Q: How does a binder cover exposed hydrophobic side chains when acidic ones lie right beside them? That is the problem at this largely helical site on arginine--tRNA ligase.

The target sequence is: MSAVRFNIIRVSPEKGINFRWEDALSFESDSAPFIMYSHARACSISRRLKAAGHDVDALVAEVQDWYGLSDSAAALVKRIATFAEALNNSIVGQRPNLFSSYLLALATEYNRFYHDNHVMEDTGINSRNLALSETARELIAAGCEGLGIIAVESM

The starting minibinder, 68 residues long, is: MKRLKRLKKFIKIVIRLTLRILAPGENFDEILEEFEEELDKLEDEDEAVEFFAKVSEFLFDKYKKIVQ

Folding the sequences together gives this model.
């Protein structure tokens, strides 16, 4: 296993990738508030569970599979699973607006998930739904920070 | 440089979160440590981006059943 991963990790530094990071920041202005609202919803869930004394990280770590998900939860899992590929396709293809569009799609699918699924149920906390909500929270934050990190100042 | 360090941190976060979804219940601490050590050795952004692309392709190919 490690030998295969070492082979895949070996990088040949060839010609620089001409990726215009400022173009990744050019998503529509009305899309940004929607992405931020989605993140705020996920943060509120995390905050409420912590305030009630729950160990959120431990509950997320309990998840062993994604069997039996609703349609919206399954769509969210598939969206999250392609985050790294979507980012790399945007960079390698020199199409930074594709990543911004990906973040909008992620936020949209999170909101559908939020409407259809509950983290706090009568029977207790749904750890699968919590893990999805926490992962979406972290990925939306990381994606927005990543746009700021990889942005090239116009100078 | 500081920009490279921030890019590496971003890559580490994305890989960790992607593995949480692709491979629930599996312990990836050793594999993540290996990826992070190799990433930390890289000295320019183009190398870091190429590394990320190769790792992402490997993870997607290995775990593609969950996305289908």
């Amino acid at each position: 296993m490690s030998a295969v991963r070492f082979n895949i990790i070996r990088v040949s530094p060839e010609k620089g990738i001409n990726f215009r990071w400022e173009d990744a920041l050019s998503f529509e202005s009305d899309s940004a508030p929607f992405i931020m609202y989605s993140h705020a919803r996920a943060c509120s869930i995390s905050r409420r569970l912590k305030a009630a004394g729950h160990d959120v990280d431990a509950l997320v770590a309990e998840v062993q599979d994604w069997y039996g998900l609703s349609d919206s939860a399954a769509a969210l899992v598939k969206r999250i699973a392609t985050f790294a590929e979507a980012l790399n396709n945007s960079i390698v293809g020199q199409r930074p607006n594709l990543f911004s569009s990906y973040l909008l799609a992620l936020a949209t699918e999170y909101n559908r998930f939020y409407h259809d699924n509950h983290v706090m149920e009568d029977t207790g906390i749904n750890s699968r739904n919590l893990a999805l909500s926490e992962t979406a929270r972290e990925l939306i934050a990381a994606g927005c920070e990543g746009l700021g990190i990889i942005a090239v100042e116009s100078m | 440089m500081k920009r490279l360090k921030r890019l590496k941190k971003f890559i580490k976060i994305v890989i960790r979160l992607t593995l949480r979804i692709l491979a629930p219940g599996e312990n990836f601490d050793e594999i993540l440590e290996e990826f992070e050590e190799e990433l930390d050795k890289l000295e320019d952004e183009d190398e870091a981006v190429e590394f990320f692309a190769k790792v992402s392709e490997f993870l997607f190919d290995k775990y593609k059943k969950i996305v289908q």

A: It has to shield nonpolar surface from water while leaving charged groups solvated or paired. Every structure and binding outcome here comes from computation, not experiment. Each trial mutates the best design so far, and only improvements are carried forward. Residues belong to the binder unless I assign them to the target.

Q: What verdict would you give R16->Y + R20->D + I21->S for binding the target?

A: Unfavourable; predicted binding falls sharply. In the starting helix 1, both arginines form salt bridges with target E138, and R20 also meets target V60 and T135. I21 rests against target W66, I80, A81 and T135. The variant has no reliable pose. Lost charge pairing and lost hydrophobic packing could both contribute.

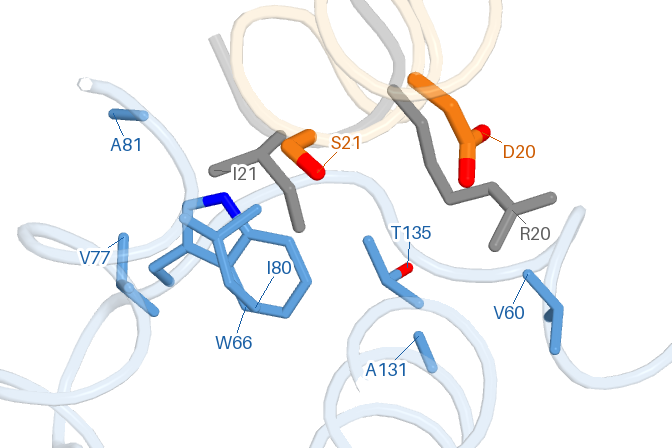
I21->S and R20->D on the earlier pose near target V60, W66 and T135, with old side chains gray, new ones orange and target residues blue. Dashes in these pictures mark polar contacts in a single prediction; only those that persist from model to model count as bonds in the text.

Q: Should I expect R20->E to leave binding intact, or change it?

A: Expect a large change for the worse. R20 packs against target V60, hydrogen-bonds to target T135 and pairs with target E138. With glutamate, the binder cannot be placed confidently, plausibly because attraction becomes repulsion.

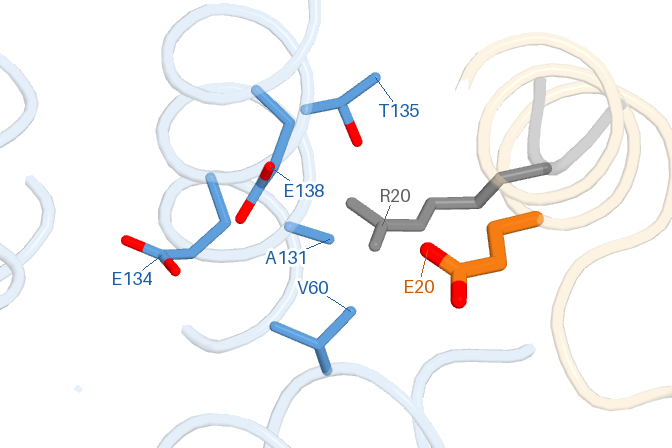
R20->E near target V60, T135 and E138.

Q: Does I13->R improve binding?

A: Yes, the prediction improves, and the mutation is kept. I13 in helix 1 only grazes target A142, whereas arginine packs against it and reaches target E145 for a salt bridge. Its long stem and charged tip seem suited to this mixed surface. The pose also shifts, with I21 gaining target A131 and L132, and R16 losing its bridge to target E138.

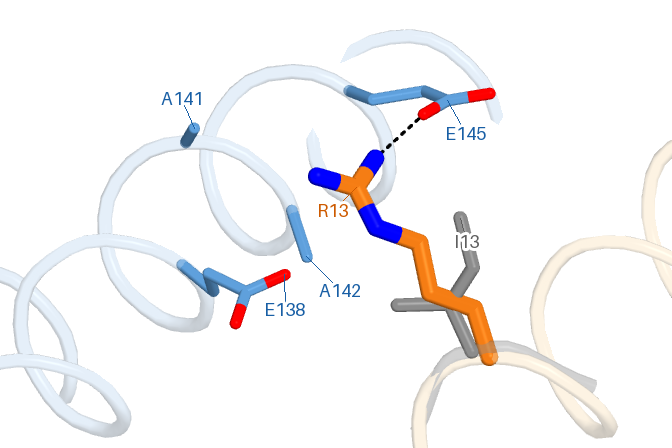
I13->R near target A142 and E145.

Q: Is binding preserved in the Y63->H variant?

A: No, predicted binding is greatly reduced. Y63 in helix 3 lies across target V77, K78 and A81, while histidine holds no lasting contact. The smaller, more polar ring probably cannot cover that patch. The binder shifts, and T18 and I21 lose some packing too.

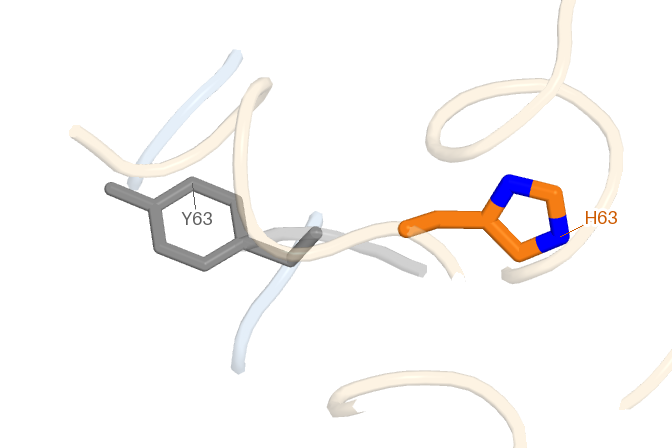
Y63->H, with the old binder laid onto the new pose.

Q: What is your verdict on S56->A?

A: Favourable; modelled binding goes up, so alanine stays. This helix 3 position keeps target A84 and trades target E85 for N88 as the pose shifts. Removing a hydroxyl may make a close approach cheaper, since less water must be stripped away, though helix 1 contacts rearrange as well.

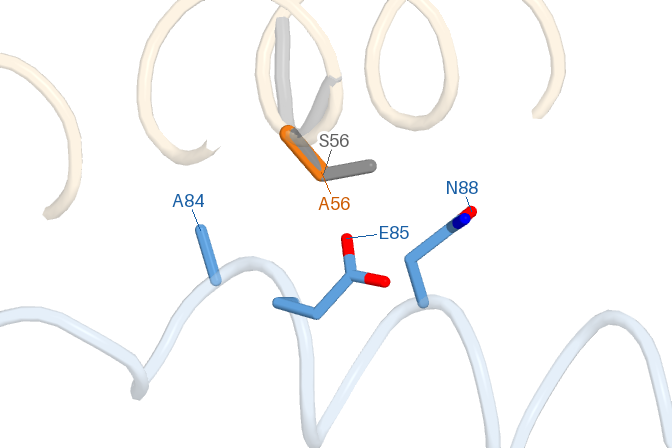
S56->A near target A84, E85 and N88, with the old binder on the new pose.

Q: Would I11->Q leave binding intact, or change it?

A: It changes predicted binding for the better and is carried forward. I11 in helix 1 has no stable target contact, and glutamine merely brushes target N88, which hardly explains the gain. The accompanying shift may matter: F10 regains target I149 and R13 regains target A142, while some other packing is lost.

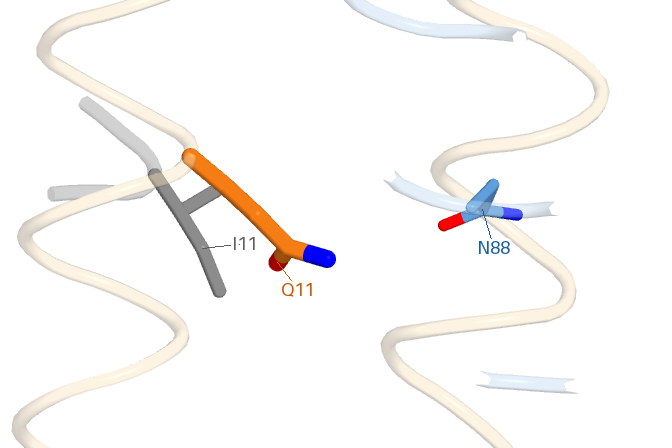
I11->Q near target N88.

Q: Does E45->D improve binding?

A: No, it makes computed binding much worse. E45 in helix 3 sits near the like-charged target E153, and the shorter aspartate has no persistent contact. The contacts do not explain so large a loss.

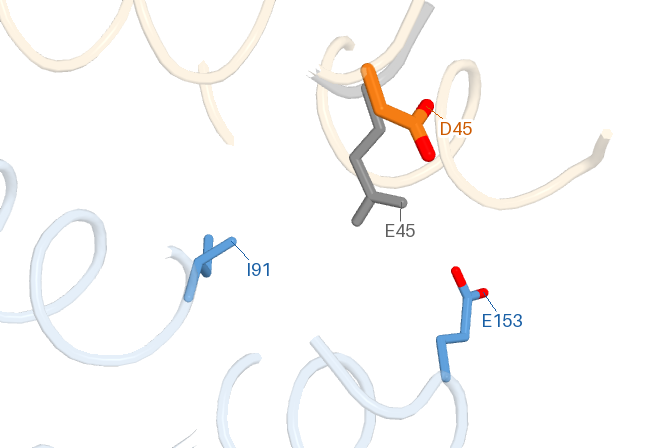
E45->D near target I91 and E153.

Q: Is binding preserved with F10->W + L17->Q + R20->A?

A: No, it is predicted to drop steeply, with no dependable pose. Along helix 1, F10 sits among target F83, L87, A142, G146 and I149, L17 lies against target E138 and L139, and R20 bridges to target E138. Added bulk, added polarity and a missing charge are all possible causes that this trial cannot separate.

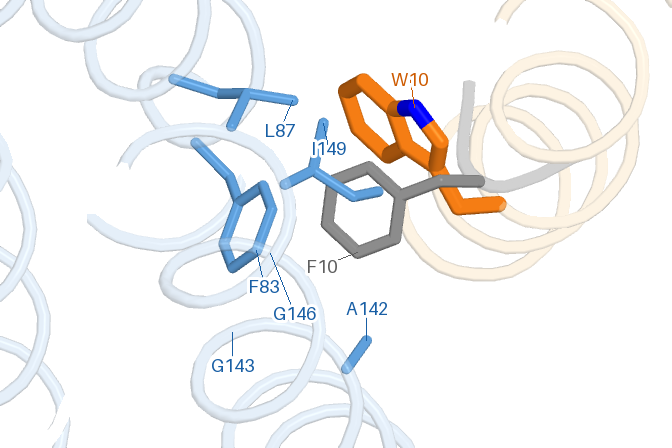
F10->W on the earlier pose, near target F83, L87, A142 and I149.

Q: How would you judge F60->I?

A: Neutral; predicted binding is about flat, so F60 stays. The ring in helix 3 contacts target T82, while isoleucine contacts target E85, and F10 loses target F83. An aromatic side chain appears dispensable at position 60.

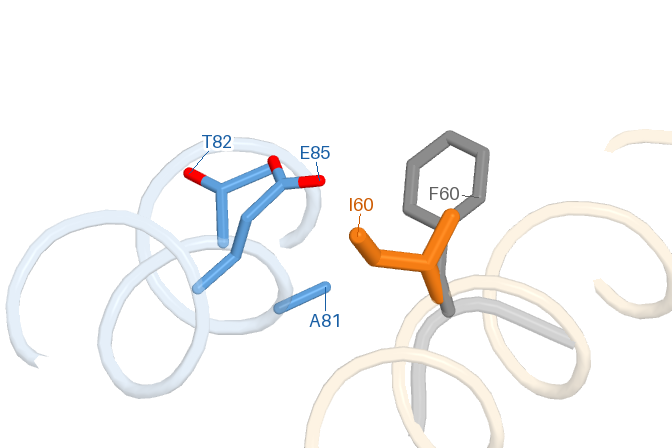
F60->I near target A81, T82 and E85.

Q: Should I expect V49->T to leave binding intact, or change it?

A: Expect it roughly intact, and V49 is retained. Both residues hydrogen-bond to target N88 through the helix 3 backbone, which may explain why a similarly shaped polar side chain is tolerated. Threonine adds packing against target V92, while F10 loses target G146 and I149 in the shifted pose.

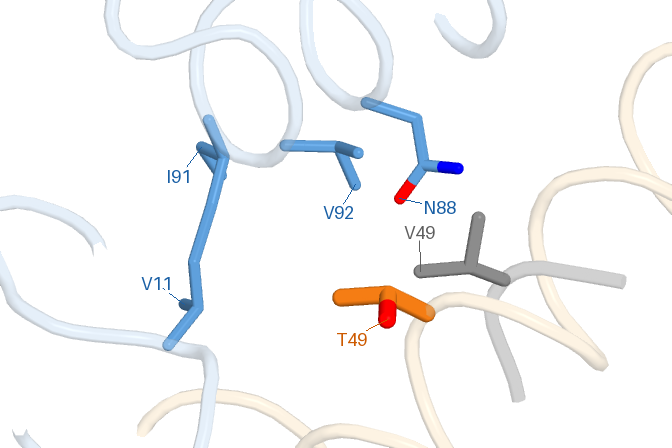
V49->T near target N88, I91 and V92.

Q: Does L7->V + F10->E + E45->H improve binding?

A: No, the prediction is roughly neutral, and the set is not adopted. E10 keeps the ring's contacts with target L87, A142 and I149, loses target F83, and hydrogen-bonds to the backbone of target G146. V7, like leucine before it, makes only glancing contact. H45 brushes target I91 and removes the like-charge pairing with target E153. Gains and losses could be cancelling.

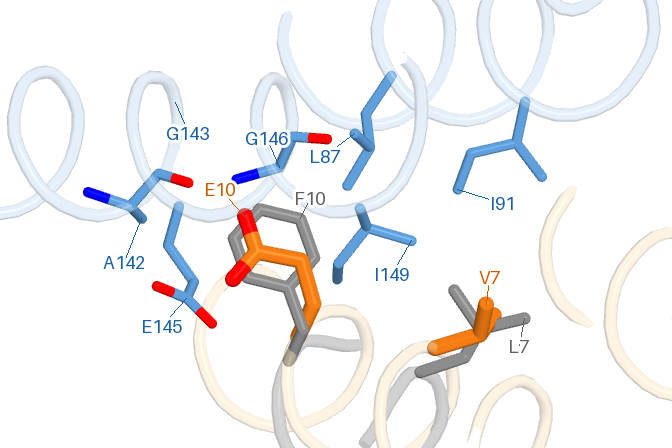
F10->E and L7->V near target L87, I91, G146 and I149.

Q: Is binding preserved in the Q11->D variant?

A: No, modelled binding is far lower. Aspartate loses glutamine's light touch on target N88, and V14 comes away from target A84. A short, charged side chain may suit this edge less than a longer neutral one, but those small contact changes explain little.

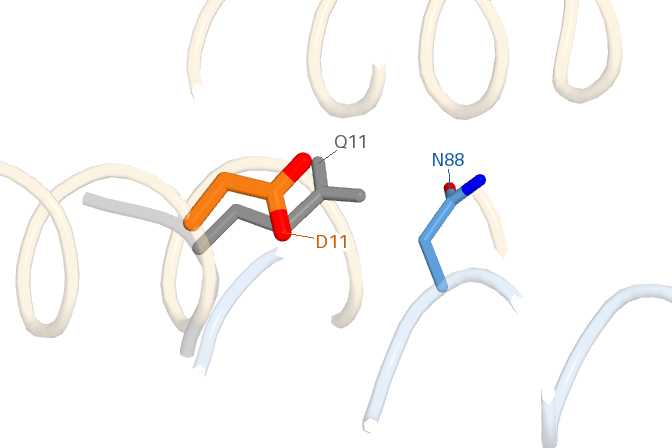
Q11->D near target N88.

Q: What verdict would you give A56->L?

A: Unfavourable; predicted binding goes down heavily. Alanine contacts target A84 and E85, and leucine keeps only the former. The binder moves, with F10 losing target G146 and I149. Since alanine also beats serine, this position probably needs something both small and nonpolar.

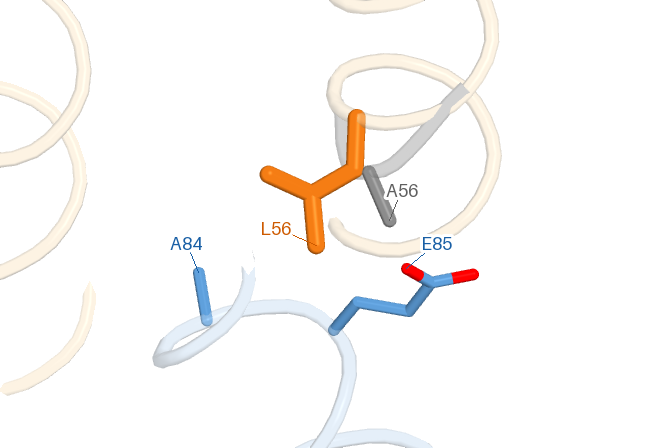
A56->L near target A84 and E85, with the old binder on the new pose.

Q: Would L22->G + E45->V + I66->E leave binding intact, or change it?

A: The predicted change is much for the worse, and no trustworthy pose emerges. Beforehand, L22 in helix 1 covers target A81, I66 in helix 3 covers target W66, and E45 lies near target E153. Glycine removes packing and can loosen a helix, while glutamate is a poor replacement for a hydrophobic contact. No single mutation can be blamed.

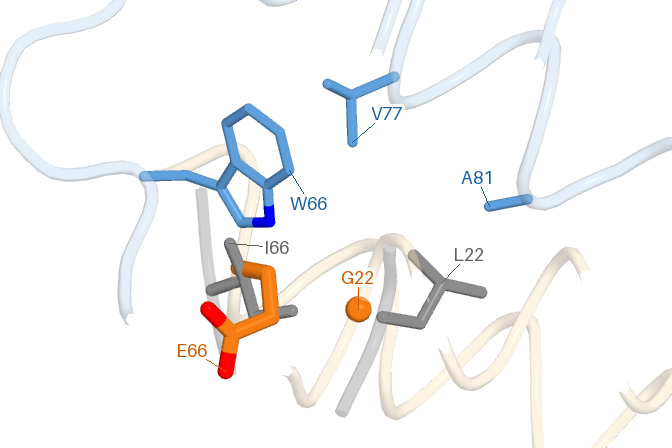
I66->E and L22->G on the earlier pose, near target W66, V77 and A81.

Q: Does F10->L + I66->M + V67->I improve binding?

A: Yes, computed binding improves, and all three are kept. L10 holds target L87, A142 and I149, giving up target F83 and G146 for E145. M66 still meets target W66, and neither residue at 67 makes steady contact. R3 gains packing and a hydrogen bond to the backbone of target I149, and R6 reaches target E145 as R13 loses its bridge there. The start of helix 1 may sit better, but the credit belongs to the set.

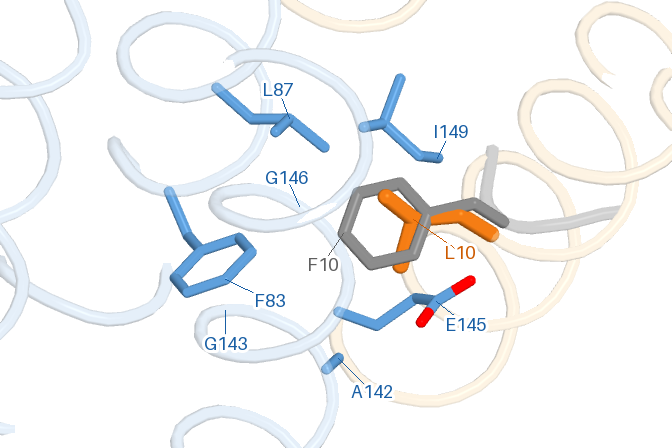
F10->L near target L87, A142, E145 and I149.

Q: Is binding preserved with L22->M?

A: Yes, it is essentially preserved in the prediction, so L22 remains. Methionine keeps target A81 and adds target I80. Either hydrophobic side chain seems adequate, and the extra contact brings no clear benefit.

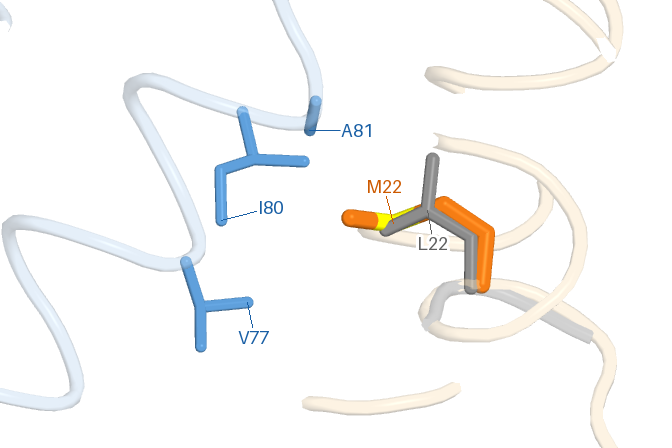
L22->M near target V77, I80 and A81.

Q: What is your verdict on A53->V?

A: Unfavourable; expected binding falls a long way. A53 in helix 3 just grazes target N88, yet valine leaves no convincing pose. Its branched side chain may crowd the interface or destabilize the helix, though the contacts cannot settle this.

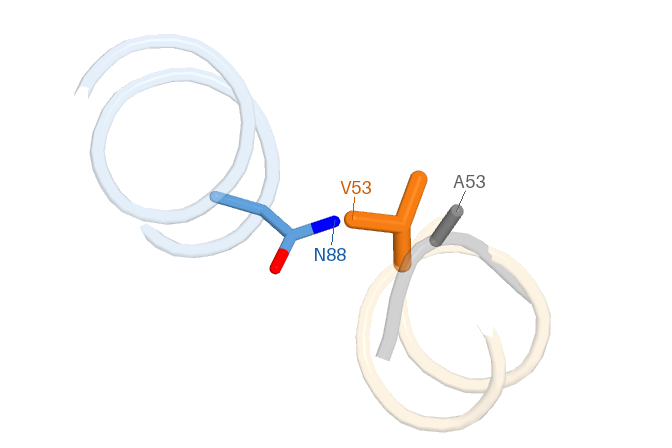
A53->V on the earlier pose, near target N88.

Q: Should I expect L10->A + R13->E + Y63->V to leave binding intact, or change it?

A: Expect it to become far worse. A10 retains only a slight touch on target A142, E13 exchanges packing there for a place near the like-charged target E138, and V63 keeps target A81 but loses target V77 and K78. The pose shifts, and R3 leaves target I149. Reduced packing and repulsion probably combine, even though R16 regains its salt bridge.

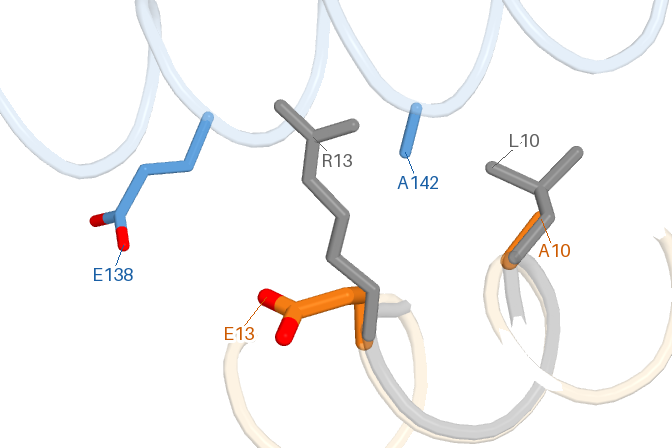
L10->A and R13->E near target E138 and A142, with the old binder on the new pose.

Q: Which design comes out best overall?

A: The one carrying F10->L + I11->Q + I13->R + S56->A + I66->M + V67->I. Its predicted binding is far better than the start's, and its interface is modelled with confidence.

Its sequence is: MKRLKRLKKLQKRVIRLTLRILAPGENFDEILEEFEEELDKLEDEDEAVEFFAKVAEFLFDKYKKMIQ

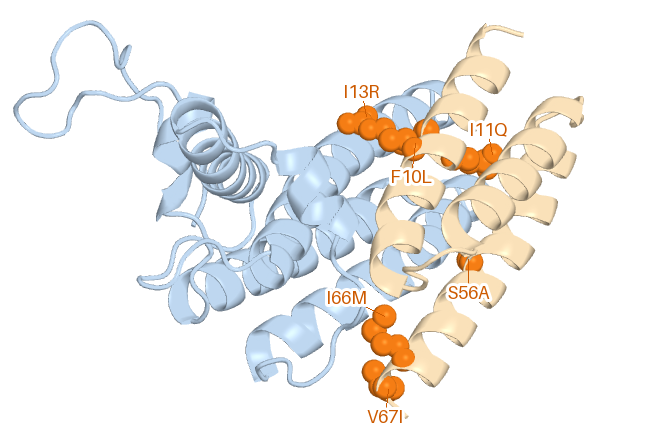
The final complex, with the target pale blue, the binder pale orange and side chains that differ from the start as orange spheres.

Q: What does this target want from a binder?

A: The predictions favor a hydrophobic stripe on helix 1, bordered by arginines. L10, V14, L17 and I21 run from target I149 and L87 across to target L139 and W66, although position 10 also tolerates glutamate in one combination. R20 lies by target T135 and E138, R6 pairs with target E145, and R3 with target E153. Arginine is also preferred to isoleucine at 13.

On helix 3, they favor tyrosine at 63 over target V77, K78 and A81, and alanines at 53 and 56, with a hydrophobic residue at 66 facing target W66. Positions 22, 49 and 60 accept the substitutions tried singly. Glutamine at 11 helps for less obvious reasons.

They disfavor an acid at 20, aspartate at 11 or 45, a smaller residue at 63, and added bulk at 53 or 56.